# Mutating a minibinder against a Myxococcota DUF2203 protein

The target is a DUF2203 domain-containing protein from Myxococcota, possibly one domain of it: MRERHFSLAHVNAIVPDLAGRVNQLLQLHVHLRTMCRALVHEGVRISPEALARGETIEGESRARGRVAQARAVFDTVRETVIDIEKLGGELKDIEQGLVDFPSWLDGEREVLLCWRLGEHSVQWWHDLEAGFGGRQSVEGHAFAAERITRQ

The starting binder has 65 residues: MNKEDFTILYFLVLMNFFYEFAIELGDDPEEINELMSQFYRLLPEFFSPEEQEEILRKFFKRISR

Backbone model:
Amino acid sequence: MRERHFSLAHVNAIVPDLAGRVNQLLQLHVHLRTMCRALVHEGVRISPEALARGETIEGESRARGRVAQARAVFDTVRETVIDIEKLGGELKDIEQGLVDFPSWLDGEREVLLCWRLGEHSVQWWHDLEAGFGGRQSVEGHAFAAERITRQ
Amino acid sequence: MNKEDFTILYFLVLMNFFYEFAIELGDDPEEINELMSQFYRLLPEFFSPEEQEEILRKFFKRISR
Repeated sequence: MRERHFSLAHVNAIVPDLAGRVNQLLQLHVHLRTMCRALVHEGVRISPEALARGETIEGESRARGRVAQARAVFDTVRETVIDIEKLGGELKDIEQGLVDFPSWLDGEREVLLCWRLGEHSVQWWHDLEAGFGGRQSVEGHAFAAERITRQ
Repeated sequence: MNKEDFTILYFLVLMNFFYEFAIELGDDPEEINELMSQFYRLLPEFFSPEEQEEILRKFFKRISR
């Protein structure tokens, strides 16, 4: 069970800021992919271990500046993801711009409100395990930040 | 906010990127498996067993769509 939940109205108030940040993230992601792809196609070794640990990649002195630039972009991607998740969203897919927000369907059932870049507002939800393909309309339901306790 | 939660997503981004790259280069299944094994061997160095399971579940769910 997640620590924080959102009403539909709360998530919809976030969408303009979220959309700007997710669009920025997509642009940075494309830039990083292009930089790393070019280096690999030129035979520059980019170790997954070195990138994951944030370490300098050894052995390619000619490409060192370009690898450092790619690492700087990678760090900016990381920072942008942090900023998106600080809004309370669970970023699910960078390329599709998918972000989920935990909510209480009709105050009782934990579900995910589902937003994709390009959607003006949140119109869809799915079960925790269903993912994007299981999206259902929010229409006819309430989505609460607090679980209802019944007497 | 937890630095480890950010590290999970960061690690997933790397896994997805290098998997896509290997597919684009036409690497055969054995080459792809060896590349991804580098990530699998890194998991215990950075993540708890629960976090490792989350990373693997999310990665395989995405590539199986």

The site is mostly helical. The binder's first helix lies against a hydrophobic surface that includes the target's Val40, Ile46, Leu51, Phe74 and Val81, with Arg33 and Arg37 along one edge and strand residue Leu91 at another. Its second helix covers the target's stretch from Pro48 to Arg53.

Every structure and binding verdict here comes from computation, with no experimental measurement behind it. All mutations are in the binder, and each mutant is compared with the parent, meaning the best design up to that point.

## Isoleucine 8 to valine

Ile8, in the first helix, has no steady contact with the target. Shortening it to valine is predicted to be beneficial, and the mutant becomes the parent. Val8 makes no steady contact either, but the pose shifts and the binder's Leu14 leaves the target's Leu51. The contacts don't explain the gain.

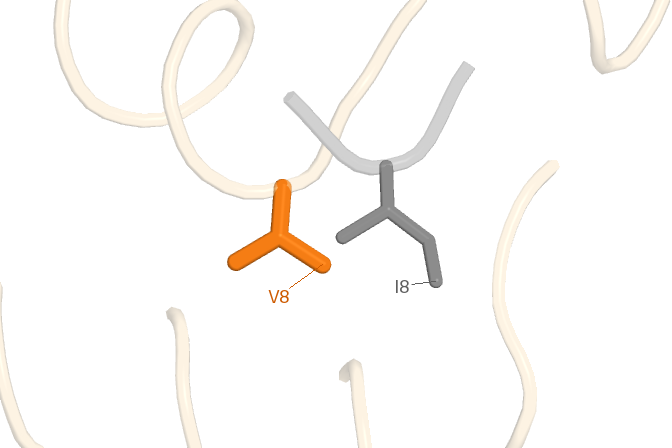
Isoleucine 8 to valine, with the old side chain gray and the new one orange; target residues, blue in these close-ups, are too distant to appear. The close-ups each come from a single predicted structure, whose polar contacts are dashed; the text goes by what most predictions agree on, which may be fewer bonds.

## Leucine 9 to lysine, phenylalanine 18 to tyrosine, glutamate 24 to serine

Leu9 rests on the target's Leu91 and Ile94, and Phe18 on its Val40 and Ile46. Glu24 forms a salt bridge with target Arg37 and a hydrogen bond to His41. Computed binding goes down sharply, so the parent stays. The mutant has no reliable pose. A charge placed among hydrophobic residues and a lost salt bridge are both plausible causes, but they can't be separated.

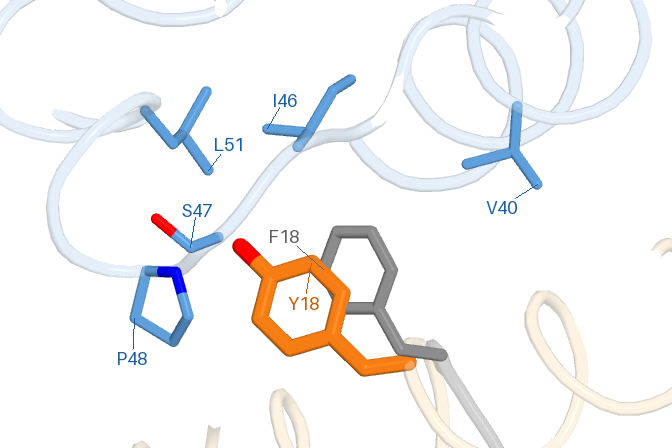
Phenylalanine 18 to tyrosine, overlaid on the parent's pose beside target Val40, Ile46, Pro48 and Leu51.

## Methionine 1 to tryptophan, phenylalanine 11 to leucine, phenylalanine 21 to glutamate

Met1 touches the target's Glu49, and Phe11 has no steady partner. Phe21 lies against target Arg33, Cys36, Arg37 and Val40. This mutant is far inferior by the score and is dropped. It has no dependable placement. Glu21 is a suspect: despite the nearby arginines, a carboxylate is a poor cover for cysteine and valine.

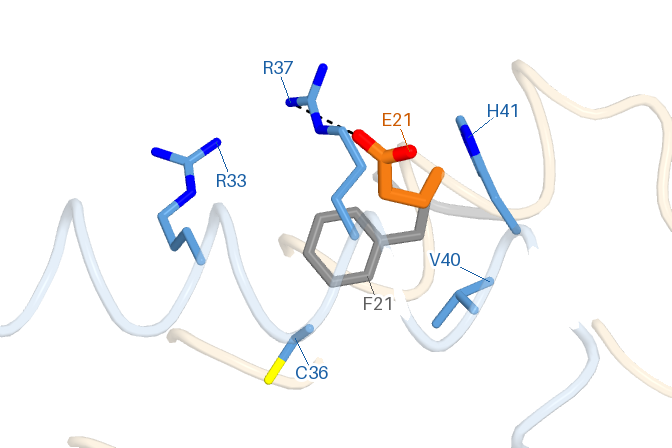
Phenylalanine 21 to glutamate, with target Arg33, Cys36, Arg37, Val40 and His41.

## Glutamate 30 to tyrosine

Glu30, in the second helix, makes no lasting target contact. The prediction is essentially unchanged with tyrosine, and glutamate stays. Tyr30 also finds no partner, which probably explains why such a different side chain matters so little.

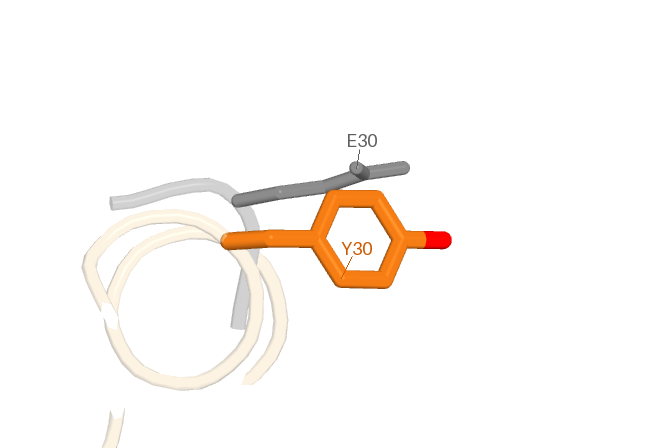
Glutamate 30 to tyrosine, with no target residue near enough to draw.

## Phenylalanine 17 to valine

Phe17, in the first helix, leans on the target's His29 and Arg33. The valine mutant comes out far ahead in the prediction and takes over as parent.

Val17 only grazes target His29, Leu32 and Phe74, but the binder repositions. Its Leu9 trades Ile94 for Val81 and Glu85, and its Phe18 reaches Phe74, while its Tyr10 loses Phe74 and its Val13 loses His29. The gain likely comes from this new seating more than from valine's own contacts.

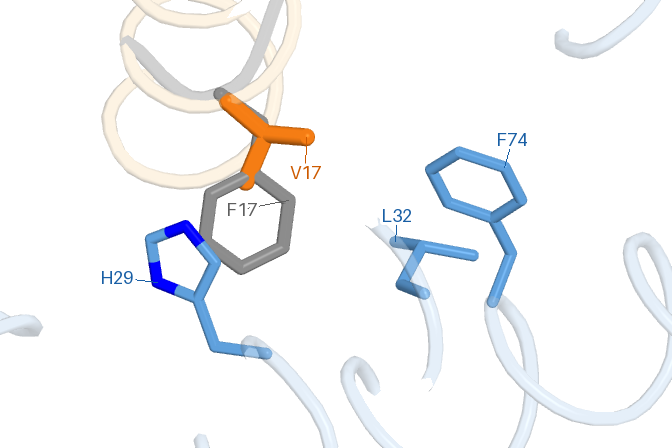
Phenylalanine 17 to valine, with the old binder laid onto the new pose near target His29, Leu32 and Phe74.

## Phenylalanine 21 to tryptophan

Phe21 now covers the target's Cys36, Arg37 and Val40. Tryptophan is predicted to be deleterious and is not kept. It holds on to Cys36 and reaches Ile46, but gives up Arg37 and Val40. The larger indole apparently can't settle where the phenyl ring does.

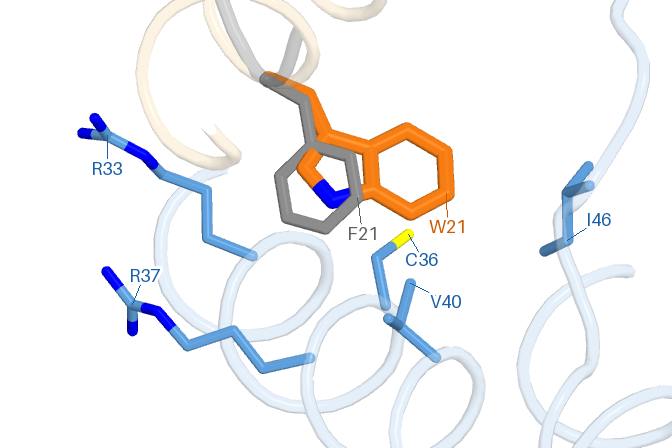
Phenylalanine 21 to tryptophan, among target Arg33, Cys36, Arg37, Val40 and Ile46.

## Leucine 9 to glutamine

Leu9 sits against the target's Val81, Glu85 and Leu91. With glutamine, computed binding goes up, giving a new parent.

Gln9 still touches Glu85 and now hydrogen-bonds to the target's backbone at Gly89 and Leu91, where a loop runs into a strand. The binder's Asp5 also picks up target Arg78. An amide can both donate and accept hydrogen bonds, so it probably satisfies backbone groups that leucine could only cover.

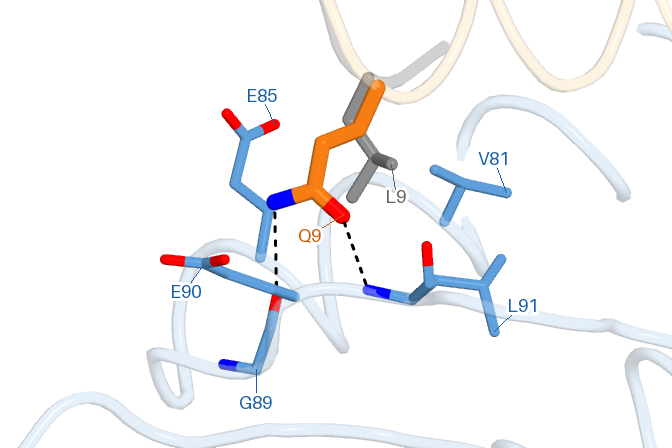
Leucine 9 to glutamine, beside target Val81, Glu85, Gly89, Glu90 and Leu91.

## Leucine 25 to valine

Leu25, at the end of the first helix, contacts the target's Arg45. Valine is predicted to be neutral, so leucine remains. The shorter side chain just brushes Arg45, suggesting that this peripheral contact contributes little.

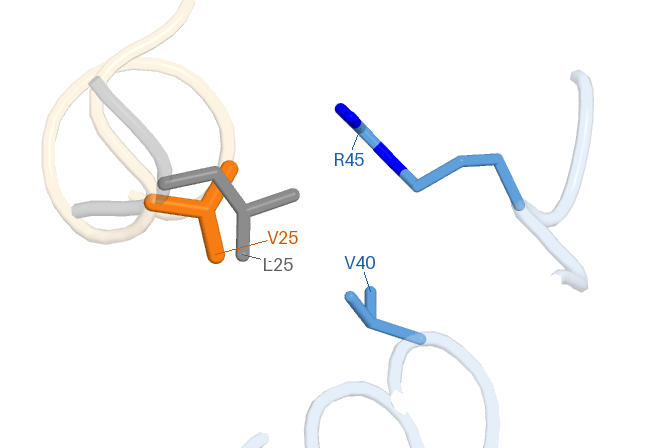
Leucine 25 to valine, near target Val40 and Arg45.

## Leucine 14 to tyrosine, valine 17 to phenylalanine, serine 48 to threonine

Leu14 touches the target's Phe74, and Val17 skims its His29, Leu32 and Phe74. The binder's Ser48 lies in a loop with no steady contact. The mutant is superior by the score, and all three mutations carry forward.

Tyr14 lies against target Pro48, Leu51, Ala52 and Phe74 and hydrogen-bonds to the backbone of Pro48 and Ala52, using both its ring and its hydroxyl. Phe17 now nestles against target His29, Leu32, Arg33, Cys36 and Phe74, while Thr48 makes no steady contact. Elsewhere, the binder's Gln9 adds packing on Val81 and Leu91, and the backbone of its Glu20 bonds to Arg33.

Removing Phe17 helped earlier, yet here it returns with broader contacts, so its value may depend on the pose and its neighbors. No single mutation can be credited with this gain.

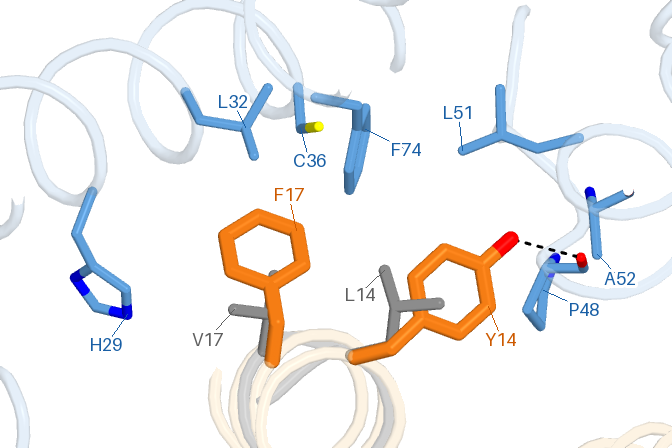
Leucine 14 to tyrosine and valine 17 to phenylalanine, with target His29, Leu32, Cys36, Pro48, Leu51, Ala52 and Phe74.

## Methionine 1 to glutamine, phenylalanine 21 to proline, glutamate 45 to aspartate

Met1 now touches the target's Gly54 and Arg71, and Phe21 still covers its Cys36, Arg37 and Val40. Glu45 pairs with target Arg53. The combination falls far behind in the prediction and is discarded. No credible pose emerges. Proline could disrupt the first helix while removing an interface ring, though the other mutations may contribute.

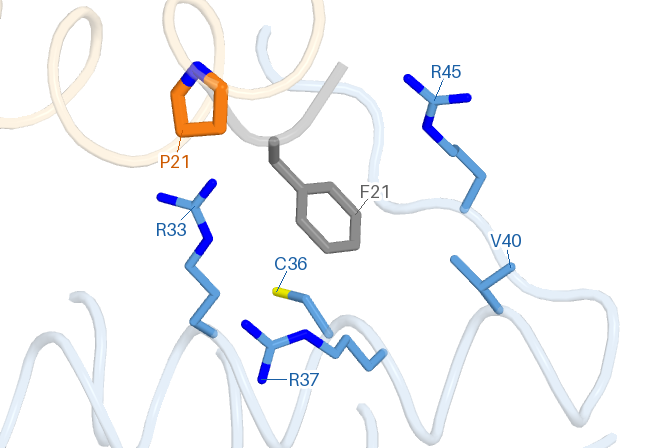
Phenylalanine 21 to proline, overlaid on the parent's pose near target Cys36, Arg37 and Val40.

## Phenylalanine 18 to tyrosine

Phe18 contacts the target's Ile46, Pro48, Leu51 and Phe74. Computed binding holds about level with tyrosine, and the parent is retained.

Tyr18 keeps Pro48 and Phe74 and hydrogen-bonds to the Ile46 backbone, but no longer packs against Ile46 or Leu51. The binder's Phe46 gains target Ala52 and its Arg65 pairs with Asp93, while its Tyr14 loses packing on Ala52 and its Leu25 leaves Arg45. Gains and losses seem to cancel.

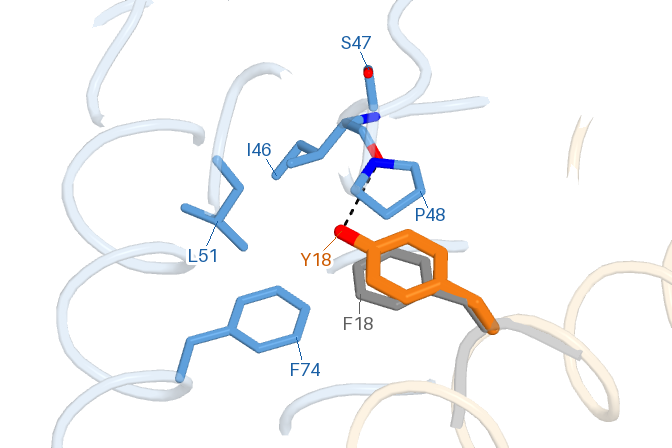
Phenylalanine 18 to tyrosine, with target Ile46, Ser47, Pro48, Leu51 and Phe74.

## Phenylalanine 21 to leucine

This mutation replaces the ring lying on the target's Cys36, Arg37 and Val40. The score shows no real difference, so phenylalanine stays. Leu21 contacts target Arg33 instead, and the binder's Leu25 loses Arg45. A moderately sized hydrophobic side chain appears sufficient here, even without the ring's particular contacts.

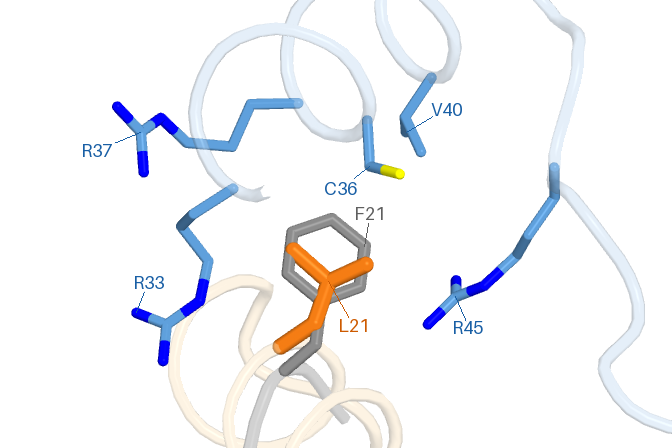
Phenylalanine 21 to leucine, near target Arg33, Cys36, Arg37, Val40 and Arg45.

## Phenylalanine 17 to proline

Phe17 sits against the target's His29, Leu32, Arg33, Cys36 and Phe74. Proline is predicted to be strongly deleterious and is rejected. The binder has no reliable pose. Since valine worked here in an earlier parent, smaller size alone is an unconvincing explanation. More likely, proline's missing backbone NH and rigid ring distort the helix.

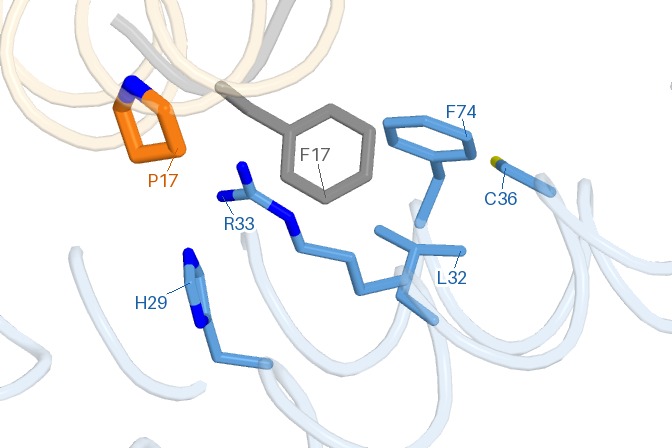
Phenylalanine 17 to proline, overlaid on the parent's pose with target His29, Leu32, Arg33, Cys36 and Phe74.

## Glutamate 20 to tyrosine, phenylalanine 21 to leucine, leucine 42 to glutamate

Glu20 bonds through its backbone to the target's Arg33, and Phe21 covers the Cys36 patch. Leu42, in the second helix, rests on target Glu49, Ala52 and Arg53. Computed binding drops steeply, leaving the parent in place.

No trustworthy pose is found. Leu21 was neutral alone, which points to the other mutations or to the combination. Glu42 would bring negative charge near target Glu49, and Tyr20 removes an acid from beside an arginine-rich edge.

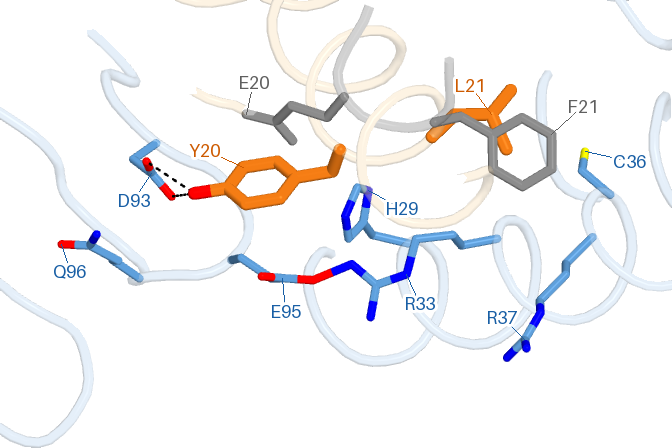
Glutamate 20 to tyrosine and phenylalanine 21 to leucine, with target His29, Arg33, Cys36, Arg37 and Glu95.

## Phenylalanine 18 to asparagine, glutamate 24 to tyrosine, glutamate 45 to lysine

Phe18 lies on the target's Ile46, Pro48, Leu51 and Phe74. Glu24 forms salt bridges with target Arg33 and Arg37, and Glu45 with Arg53. By the score this mutant is greatly inferior, and it goes no further. Its placement is uncertain. It removes a hydrophobic ring, gives up salt bridges and sets lysine opposite arginine, any of which could matter.

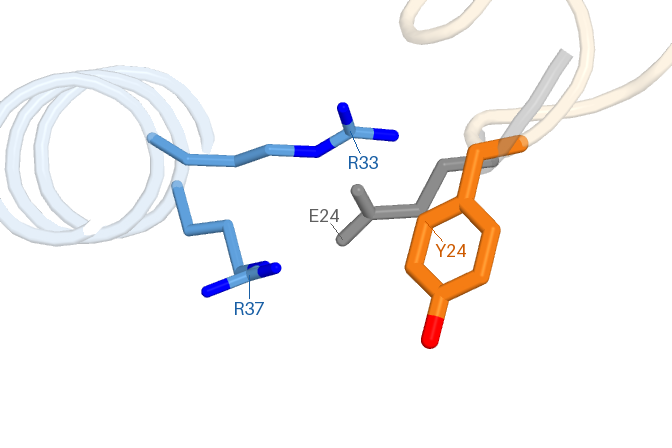
Glutamate 24 to tyrosine, overlaid on the parent's pose beside target Arg33 and Arg37.

## Lysine 3 to aspartate, leucine 35 to serine, leucine 42 to lysine

Lys3 lightly touches the target's Ala52, Arg53 and Gly54. Leu35 rests on target Pro48, and Leu42 on Glu49, Ala52 and Arg53. The prediction puts this mutant far behind, and it is set aside. It lacks a convincing pose. Replacing both leucines with polar residues may strip the second helix of its hydrophobic footing, although none of these mutations is tested alone.

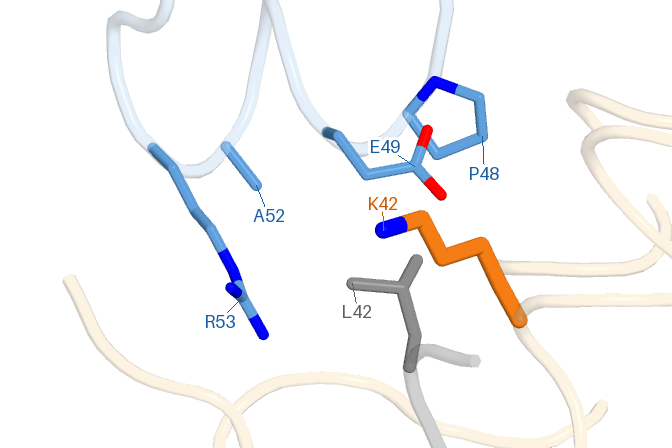
Leucine 42 to lysine, with target Pro48, Glu49, Ala52 and Arg53.

## Arginine 41 to lysine

Arg41, in the second helix, lies against the target's Glu49 and forms a salt bridge with it. Lysine is neutral in the prediction, so arginine is kept. Lys41 makes only glancing contact with target Glu49 and Arg53, suggesting that this salt bridge is dispensable.

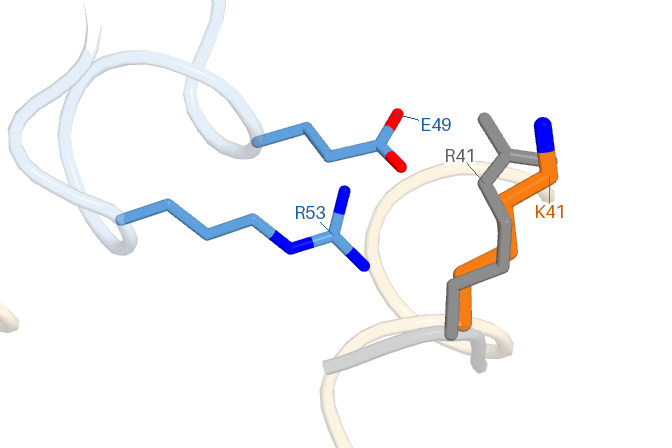
Arginine 41 to lysine, near target Glu49 and Arg53.

## The resulting design

The best design overall is the mutant that introduced Tyr14 and Thr48 and restored Phe17: MNKEDFTVQYFLVYMNFFYEFAIELGDDPEEINELMSQFYRLLPEFFTPEEQEEILRKFFKRISR

It differs from the start at Val8, Gln9, Tyr14 and Thr48. It comes out far ahead of the starting binder in the prediction, with a confidently modelled interface.

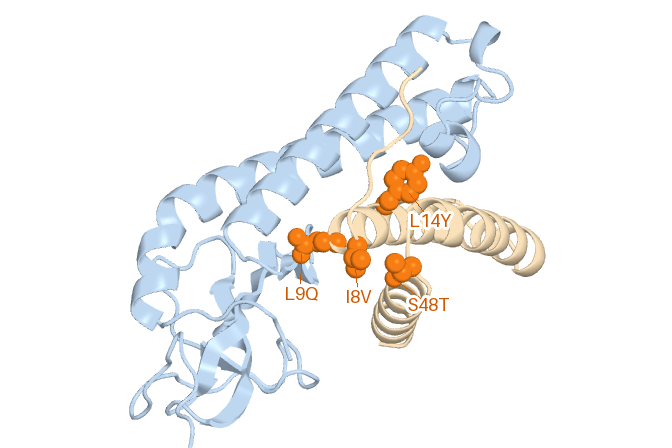
The whole final complex, with the target pale blue, the binder pale orange and side chains that differ from the start as orange spheres.

## What this target wants

The predictions favor an intact first helix with a largely hydrophobic face. Binder positions 14, 17 and 18 surround the target's Phe74. Position 18 accepts phenylalanine or tyrosine, while position 17 does well as valine or phenylalanine, depending on context. Position 21, by the target's Cys36 and Val40, suits phenylalanine or leucine better than tryptophan.

They also favor polar groups that reach the target's backbone. Glutamine at binder position 9, bonding to Gly89 and Leu91, is the clearest case. Tyrosine at 14 does likewise at Pro48 and Ala52, though its support comes from a combined mutant.

On similarly indirect evidence, keep the binder's Glu24 and Glu45 opposite the target's arginines, and its Leu35 and Leu42 against the stretch from Pro48 to Arg53. Binder positions 25, 30 and 41 tolerate the substitutions tried. The predictions argue against proline in the first helix and, less directly, against charged or small polar residues at hydrophobic positions 18, 21, 35 and 42.